# Substitutions in a nanobody against thermostable hemolysin

The target was thermostable hemolysin from Alcaligenaceae.

Target sequence: MPHTKLLALPPGLSVASPSSTSVASLHVHAPDDPMRARIESYIRQRYQQRFGASVHEWLPTLVSVQRDGEIMAAAGYRGAADPLFLERYLAAPIEKYLLDEGAPVARGRIVEAGQFAAIRPGAGRLLVPLLARHLHQQGFEWAVSTLTRELHQRFMRMGLAHQPLCVATADHLSEQERADWGTYYAHGPQVFAGRLHAILARFPEHAA

Starting nanobody, numbered sequentially rather than by an antibody scheme: EVQLVESGGGLVQAGGSLRLSCVASGIDIKDDELAWYRQPPGNERDWVATIEDEFTNYADSVKGRFTVSRDNAKNTLYLQMNSLEPEDTATYYCWDSDRDIWGQGTLVTVSS

Modelled complex:
């Protein structure tokens, strides 16, 4: 019963901003995209700020939500046709954890999303529906992510349906990898899965 | 039922101070991303301040004069406003950006 819509603002707020006439849009950044380095810097800055982490390996596709030339939020994703980073935390391949009516989900329908970054307040409410729509249009049905306790709680407050799969421990990381992650694992990360159609149903209409 | 209710607005002379409160009911705001916005008469809504975990951020126009804080025991977000200027005249709103819940606002008028 999510009655929260992208357009559901208090009455006095609808006339408050010239930027309410501008539209946030999703931009896709492959590794050779001219703007890719700017998006990487945005994500790196957030990870350094929150965790003291040094991000060296990037998801193959990055996205950004932009409005009036400003980056509002960013993320990355990887389809499960290739091995997923988060599979290192699992005892079995990801599709064994995702059962549709008792059967495994095909790997081609699974996407890992990660490297979430947003500095401006409320930018996650723009990123989540836009990214979910994009991923659904690419043929994915399940999104899986490693979420810190804080980001998981934020997704819960946003009303996003997702289920835990396992704790994400640093036990499988080399000493150098652990150093690169700073304090990240102190934030209790876990692997979660959610269905893209359920996310989209929570946000039935968005600006883009 | 979840509600955010602002209070503490009023008329104040330039150079004065006010403290705004935003009391939450129906939710625990302890870990939420919370923000203050303001809407000057006839103008767009402007971001003022944000609090998330131990981090606070401020718009340049209020930095050094305004302080956002949270009292978890009272489930209340605060905005301390010092050295007020006539340009600070606005309706001030609190916002739980994770839940997309706004308060109804409290009017602050700064007279010269």
């Amino acid at each position: 019963m999510p009655h929260t819509k992208l357009l559901a603002l208090p009455p006095g707020l609808s006339v408050a901003s010239p930027s309410s006439t501008s539209v946030a849009s999703l931009h896709v950044h492959a590794p050779d995209d001219p703007m890719r380095a700017r998006i990487e810097s945005y994500i790196r800055q957030r990870y350094q700020q929150r965790f003291g982490a040094s991000v060296h390996e990037w998801l193959p596709t990055l996205v950004s939500v932009q409005r009036d030339g400003e980056i509002m939020a960013a993320a990355g994703y990887r389809g499960a046709a290739d091995p997923l980073f988060l599979e290192r935390y699992l005892a079995a391949p990801i599709e064994k954890y995702l059962l549709d009516e008792g059967a495994p989900v095909a790997r081609g329908r699974i996407v890992e999303a990660g490297q979430f970054a947003a500095i401006r307040p409320g930018a996650g409410r723009l990123l989540v529906p836009l990214l979910a729509r994009h991923l659904h249009q690419q043929g994915f049905e399940w999104a899986v992510s490693t979420l810190t306790r804080e980001l998981h709680q934020r997704f819960m407050r946003m009303g996003l349906a997702h289920q835990p799969l396992c704790v994400a421990t640093a036990d499988h990381l080399s000493e150098q990898e652990r150093a690169d992650w700073g304090t990240y694992y102190a934030h209790g990360p876990q692997v979660f899965a959610g269905r893209l159609h359920a996310i989209l149903a929570r946000f039935p209409e968005h600006a883009a | 039922e979840v509600q955010l209710v602002e209070s503490g607005g009023g008329l104040v002379q330039a150079g004065g101070s006010l403290r705004l409160s935003c009391v939450a009911s129906g939710i625990d705001i302890k870990d939420d991303e919370l923000a203050w916005y303001r809407q000057p008469p006839g103008n767009e809504r402007d971001w003022v301040a944000t609090i998330e975990d131990e981090f606070t951020n401020y718009a340049d126009s209020v930095k050094g004069r305004f302080t956002v804080s949270r009292d978890n025991a009272k489930n209340t977000l605060y905005l301390q406003m010092n050295s007020l200027e006539p340009e600070d005249t606005a309706t001030y709103y609190c916002w739980d950006s994770d839940r997309d819940i706004w308060g109804q606002g409290t009017l602050v008028t700064v007279s010269s």

All structures and outcomes here were computed rather than measured, and may be mistaken.

## Candidate 1: Phe55Tyr and Asp98Tyr

The binder's Phe55, in CDR2, rested against target Arg50, while Asp98, in CDR3, formed salt bridges with target Arg154 and Arg157. With tyrosine at both positions, the candidate ranked lower, and the starting sequence remained the working design.

Tyr55 added a hydrogen bond to the Arg50 backbone. Tyr98 still touched Arg154 and Arg157 but could not pair with their charges, a loss that probably outweighed the gain.

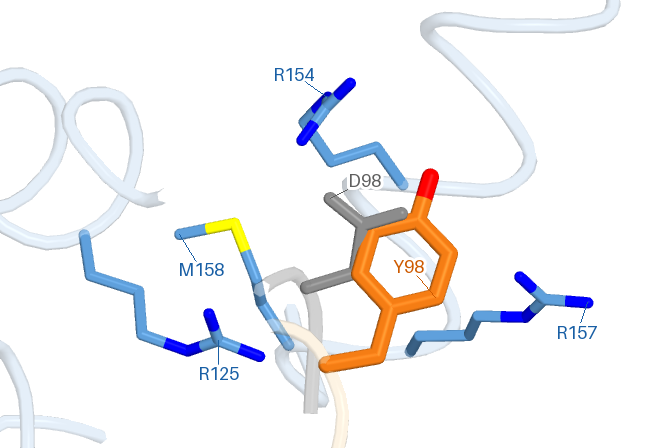
Asp98Tyr is shown near target Arg154 and Arg157, with the old side chain gray, the new one orange and target residues blue. Each close-up shows one of several predicted models, with close polar atoms joined by dashes; the discussion ignores those that don't recur across predictions.

## Candidate 2: Asp31Glu, Ala35Ile and Glu54Asp

In CDR1, Asp31 made a backbone hydrogen bond to target Arg157. Neither Ala35 in CDR1 nor Glu54 in CDR2 had a steady partner. The three substitutions ranked higher together and were carried forward.

The binder shifted, bringing Ile35 against target Pro121 and Asp98 against target Met158, while Glu31 only grazed Arg157. Binder Asp53 also moved away from the similarly charged target Glu150. Isoleucine plausibly covered a nonpolar proline ring that alanine could not reach, although its contribution was not isolated.

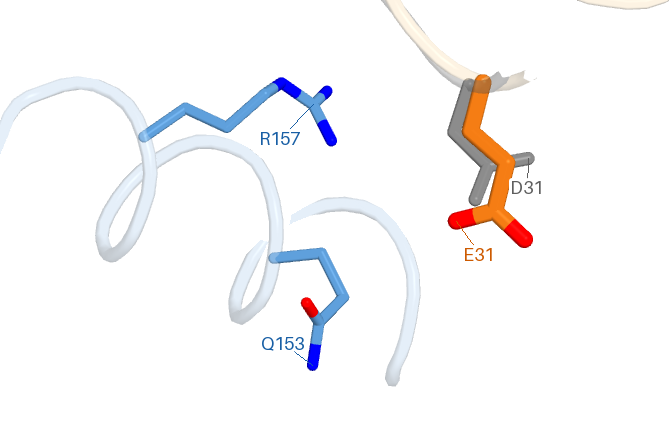
Asp31Glu is shown beside target Gln153 and Arg157.

## Candidate 3: Arg99Lys and Asp100Leu

In CDR3, Arg99 lay against target Arg157 despite their shared positive charge, and Asp100 formed a salt bridge with target Arg125. Substituting lysine and leucine gave a candidate that ranked far lower and was dropped.

The binder could not be placed reliably, so its new contacts were unknown. Leucine's inability to offer Arg125 an opposite charge was one plausible cause.

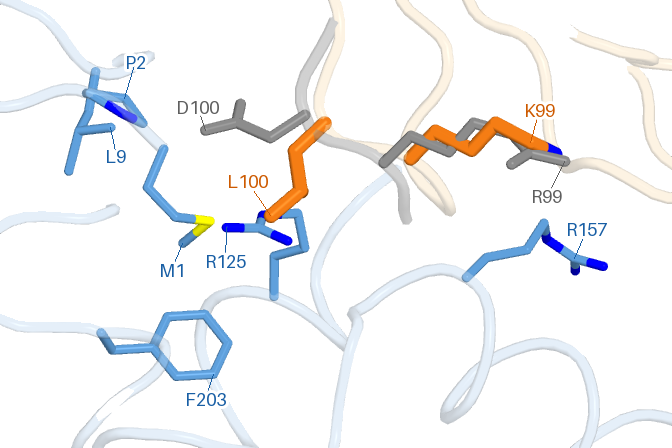
Asp100Leu and Arg99Lys are overlaid on the earlier pose, near target Arg125 and Arg157.

## Candidate 4: Asp32Phe, Ile35Val and Asp53Glu

The binder's Asp32, in CDR1, paired with target Arg157, Ile35 touched target Pro121, and Asp53, in CDR2, brushed target Arg50. This combination ranked far below the working design.

No dependable binding arrangement emerged. Phenylalanine removed a charge facing Arg157 and valine shortened the reach toward Pro121; either could have hurt, as could the longer acid at 53.

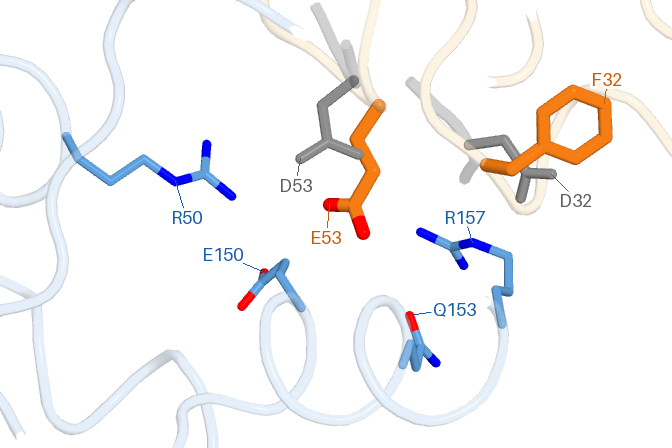
Asp32Phe and Asp53Glu appear with target Arg50, Glu150 and Arg157.

## Candidate 5: Glu31Asp, Asp32Glu and Arg99Tyr

All three binder residues met target Arg157: Glu31 faintly, Asp32 through a salt bridge and Arg99 by lying alongside it. The candidate ranked much lower and was set aside.

Its placement was uncertain. Because the starting design had accommodated Asp31, the lengthened acid at 32 or the aromatic ring at 99 seemed the likelier problem.

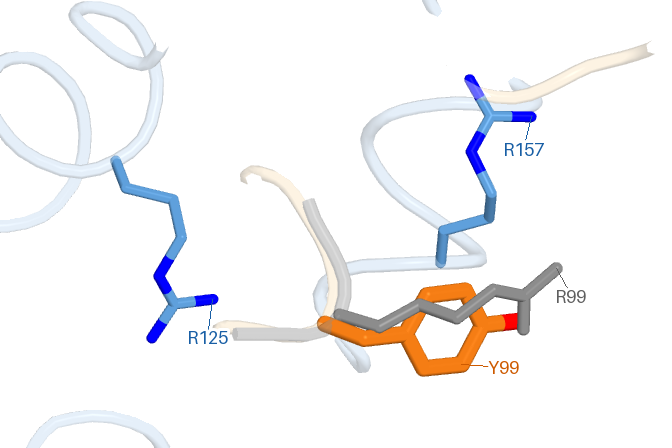
Arg99Tyr is superimposed on the earlier pose, beside target Arg125 and Arg157.

## Candidate 6: Glu33Gln and Asp98Asn

Glu33, in CDR1, hydrogen-bonded to the backbone of target Gly122 and paired with target Arg154. Binder Asp98 bridged target Arg154 and Arg157. Turning both acids into amides left the candidate ranked far lower.

There was no trustworthy pose to inspect. Since these amides preserve approximate shape while removing charge, the result suggested that negative charge mattered at one or both positions.

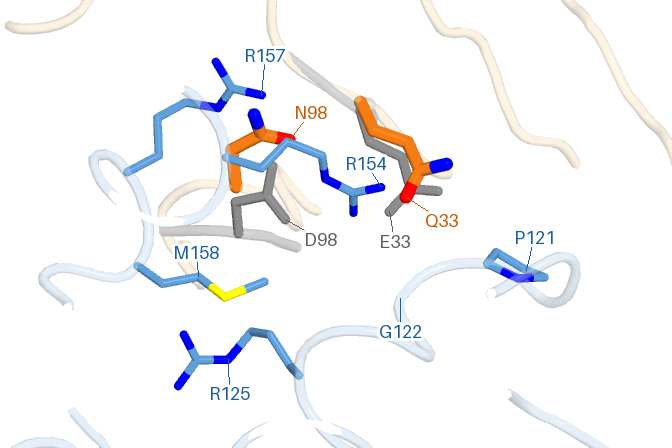
Asp98Asn and Glu33Gln are laid onto the earlier pose, near target Gly122, Arg154 and Arg157.

## Candidate 7: Ser97Gly and Asp98Glu

The CDR3 neighbors Ser97 and Asp98 made backbone hydrogen bonds to target Arg125, alongside Asp98's salt bridges. Their replacements ranked far lower, leaving the working design unchanged.

The binder's position was unresolved even though its charge was preserved. Glutamate may have carried the acid too far out, or glycine may have made the loop too flexible.

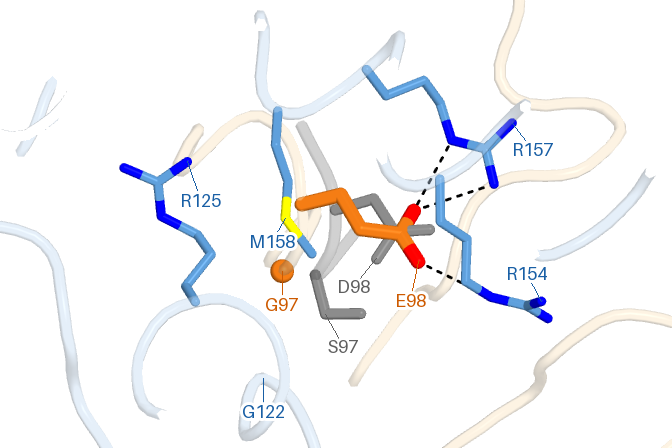
Asp98Glu and Ser97Gly are shown with target Arg125, Arg154 and Arg157.

## Candidate 8: Glu33Asp, Ile35Leu and Thr50Glu

Binder Glu33 linked target Gly122 and Arg154, while Ile35 and the CDR2 residue Thr50 both leaned on target Pro121. With all three substituted, the design ranked much lower.

No convincing complex was predicted. A charge beside the nonpolar proline could have been costly, and the shorter Asp33 might have fallen short of its partners. Leucine's different branching was another possible factor.

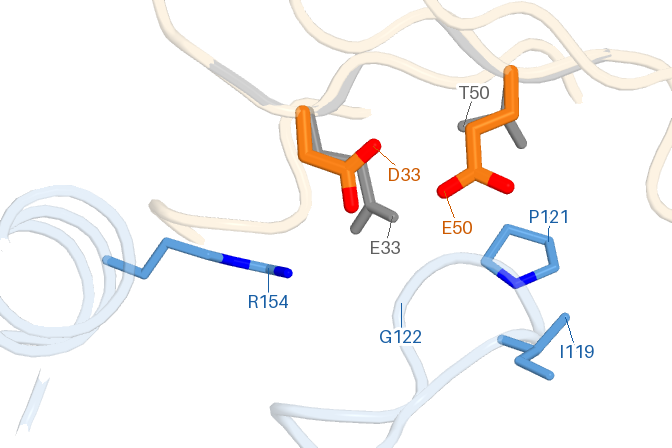
Glu33Asp and Thr50Glu are overlaid on the earlier pose, near target Pro121, Gly122 and Arg154.

## Candidate 9: Asp32Thr and Glu52Gln

Binder Asp32 paired with target Arg157, and Glu52, in CDR2, with target Arg46 and Arg154. The neutral replacements ranked lower and were not kept.

Neither Thr32 nor Gln52 held a steady contact. The binder shifted, and its framework residues Glu44 and Trp47 reached target Ser22 and Arg120, respectively. These gains apparently did not make up for leaving both substituted positions without partners.

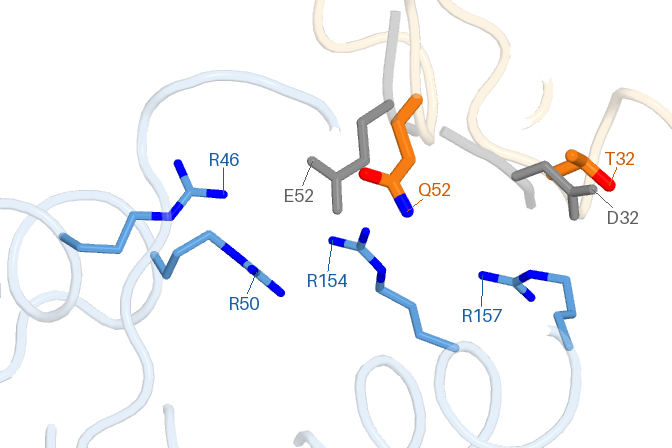
Glu52Gln and Asp32Thr appear among target Arg46, Arg50, Arg154 and Arg157.

## Candidate 10: Ser97Gln and Arg99Pro

In CDR3, Ser97 made a backbone hydrogen bond to target Arg125, and Arg99 lay along target Arg157. With glutamine and proline there, the candidate ranked below the working design.

The binder adopted a different pose, in which Gln97 only skimmed target Arg154 and Arg157 and Pro99 had no lasting partner. Proline's restricted backbone may have disfavored the earlier loop shape.

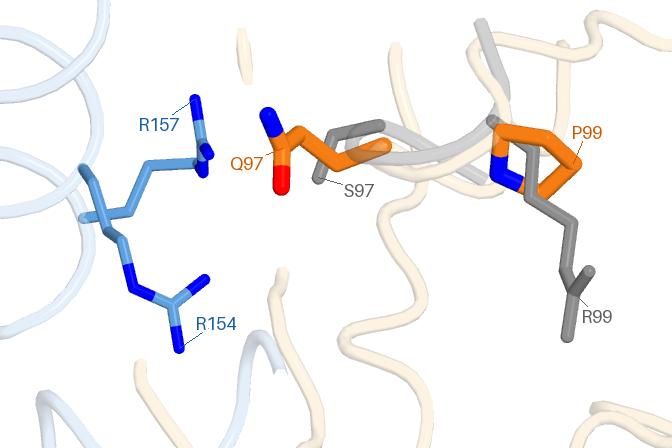
Ser97Gln and Arg99Pro are shown near target Arg154 and Arg157, with the old binder laid onto the new pose.

## Candidate 11: Glu31Tyr and Asp100Gly

Binder Glu31 scarcely reached target Arg157, whereas Asp100 sat against target Arg125 in a salt bridge. This pair of substitutions ranked far lower and was discarded.

Tyr31 remained marginal. Gly100 merely brushed Arg125 and target residues Leu6 to Ala8, and binder Ser97 lost its hydrogen bond to Arg125. Loss of the acid at 100 was the likelier cause, consistent with the candidate containing Asp100Leu.

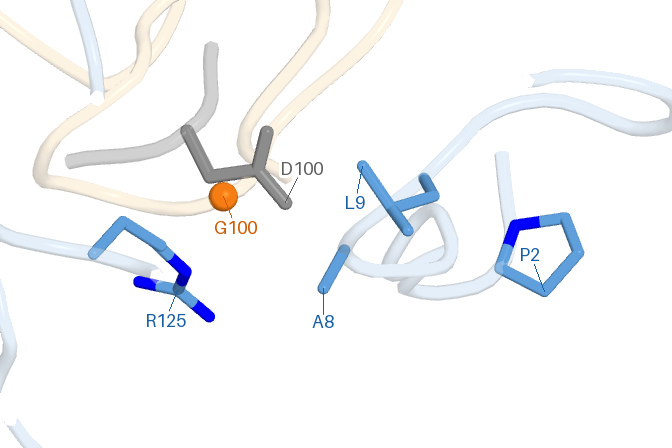
Asp100Gly is shown with target Ala8, Leu9 and Arg125.

## Candidate 12: Thr50Phe and Glu52Arg

In CDR2, Thr50 touched target Pro121, and Glu52 formed salt bridges with target Arg46 and Arg154. With an aromatic ring at 50 and the charge reversed at 52, the candidate ranked higher and became the working design.

Phe50 kept the proline contact in a shifted pose. Arg52 sat near the positive Arg46 and Arg154, but hydrogen-bonded to the backbone of target Ala118, Ile119 and Arg120. Arginine's long side chain can donate hydrogen bonds to backbone carbonyls, which glutamate normally cannot. Those bonds, perhaps with the larger nonpolar surface at 50, seemed to outweigh the repulsion.

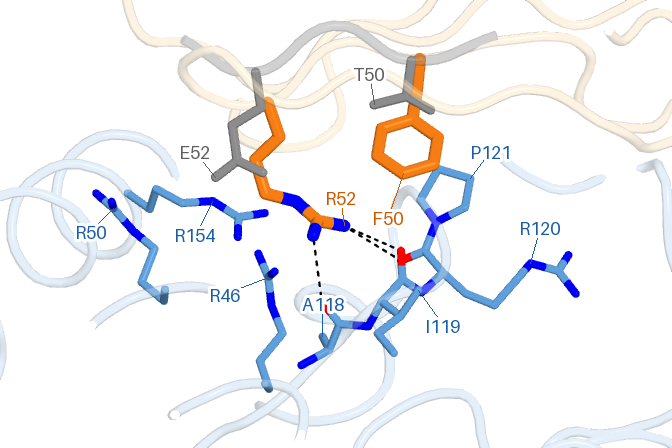
Glu52Arg and Thr50Phe appear beside target Ala118 to Pro121, Arg46 and Arg154.

## Candidate 13: Ile35Asn, Phe50Val and Asp98Arg

The binder's Ile35 and Phe50 covered target Pro121, and Asp98 still paired with target Arg154 and Arg157. Changing all three produced a candidate that ranked far lower.

Its contacts could not be assigned with confidence. Arg98 would have faced positive charges, while the polar Asn35 and smaller Val50 probably offered the proline less nonpolar surface.

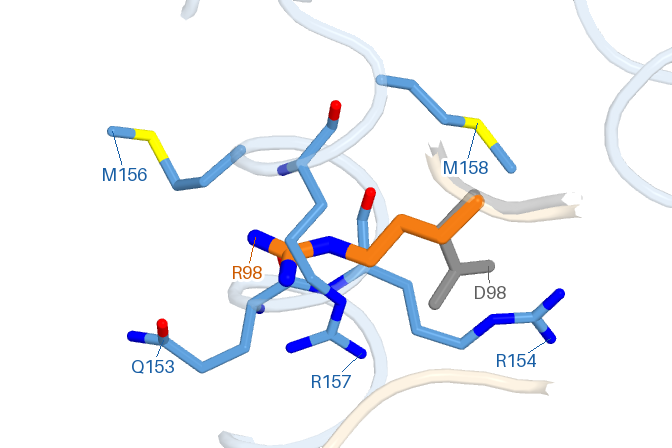
Asp98Arg is superimposed on the earlier pose, near target Arg154, Arg157 and Met158.

## Candidate 14: Arg52Trp and Asp53Trp

Binder Arg52 bonded to the target backbone from Ala118 to Arg120, and Asp53 now paired with target Arg50. The double tryptophan candidate ranked much lower, so the working design stood.

Trp52 settled against target Glu150 and Arg154 without the backbone bonds, and Trp53 found no steady partner. Bulk was apparently a poor exchange for specific polar interactions on this charged surface.

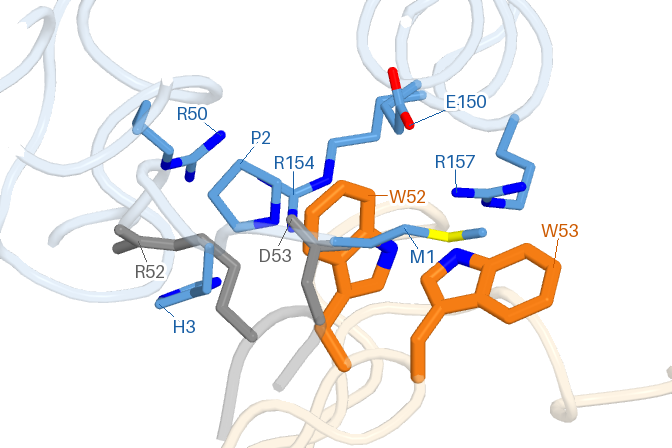
Arg52Trp and Asp53Trp are shown with target Arg50, Glu150 and Arg154.

## Candidate 15: Phe50Met and Phe55Gly

In CDR2, Phe50 rested on target Pro121, while Phe55 no longer made steady contact. Methionine and glycine at these positions ranked higher, and both were kept.

Met50 still touched Pro121, and Gly55 had no stable partner. As the pose shifted, binder Asp54 gained a salt bridge with target Arg46 and contact with target Arg50, although Asp53 approached the negative target Glu150. Glycine may have let the loop turn Asp54 toward the target, or flexible methionine may have eased the shift.

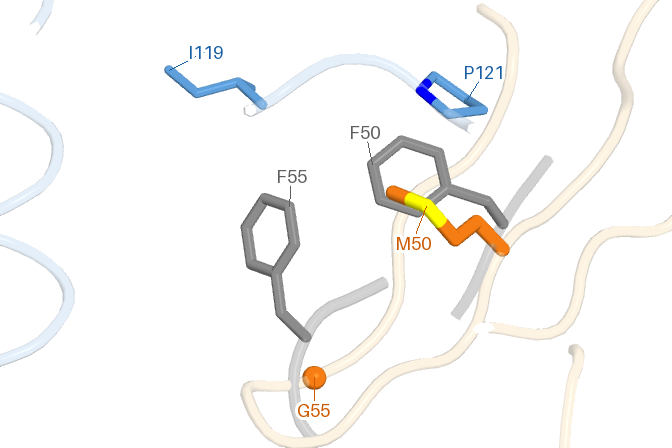
Phe50Met and Phe55Gly appear with target Ile119 and Pro121.

## The final design

The best design ranked far higher than the start and had a confidently predicted interface. It carried Asp31Glu, Ala35Ile, Thr50Met, Glu52Arg, Glu54Asp and Phe55Gly.

Final sequence: EVQLVESGGGLVQAGGSLRLSCVASGIDIKEDELIWYRQPPGNERDWVAMIRDDGTNYADSVKGRFTVSRDNAKNTLYLQMNSLEPEDTATYYCWDSDRDIWGQGTLVTVSS

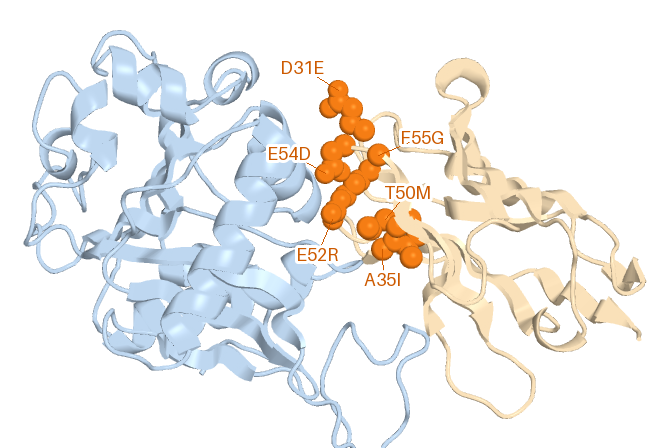
The whole final complex is shown with the target pale blue, the binder pale orange and side chains that differ from the start as orange spheres.

## What this target wants from a binder

The predictions favored acidic side chains facing the target's helical arginines: binder Asp32 at Arg157, Glu33 at Arg154, Asp98 at both, and Asp100 at Arg125. In the final model, binder Glu31, Asp53 and Asp54 extended this pattern to target Arg149, Arg50 and Arg46, respectively.

The target loop around Pro121 called for different chemistry. The favored binder covered the proline with nonpolar Ile35, Trp47 and Met50, and reached the neighboring backbone with Arg52, a long hydrogen-bond donor. Position 55 needed no aromatic ring.

The predictions argued against removing the acids at binder positions 32, 33, 98 and 100, placing asparagine at 35 or glutamate at 50, and crowding 52 and 53 with tryptophan. Even exchanges between aspartate and glutamate at 32, 33 and 98 appeared only in candidates that ranked far lower, suggesting that reach mattered alongside charge. Because every candidate combined substitutions, each single-position preference remained an inference.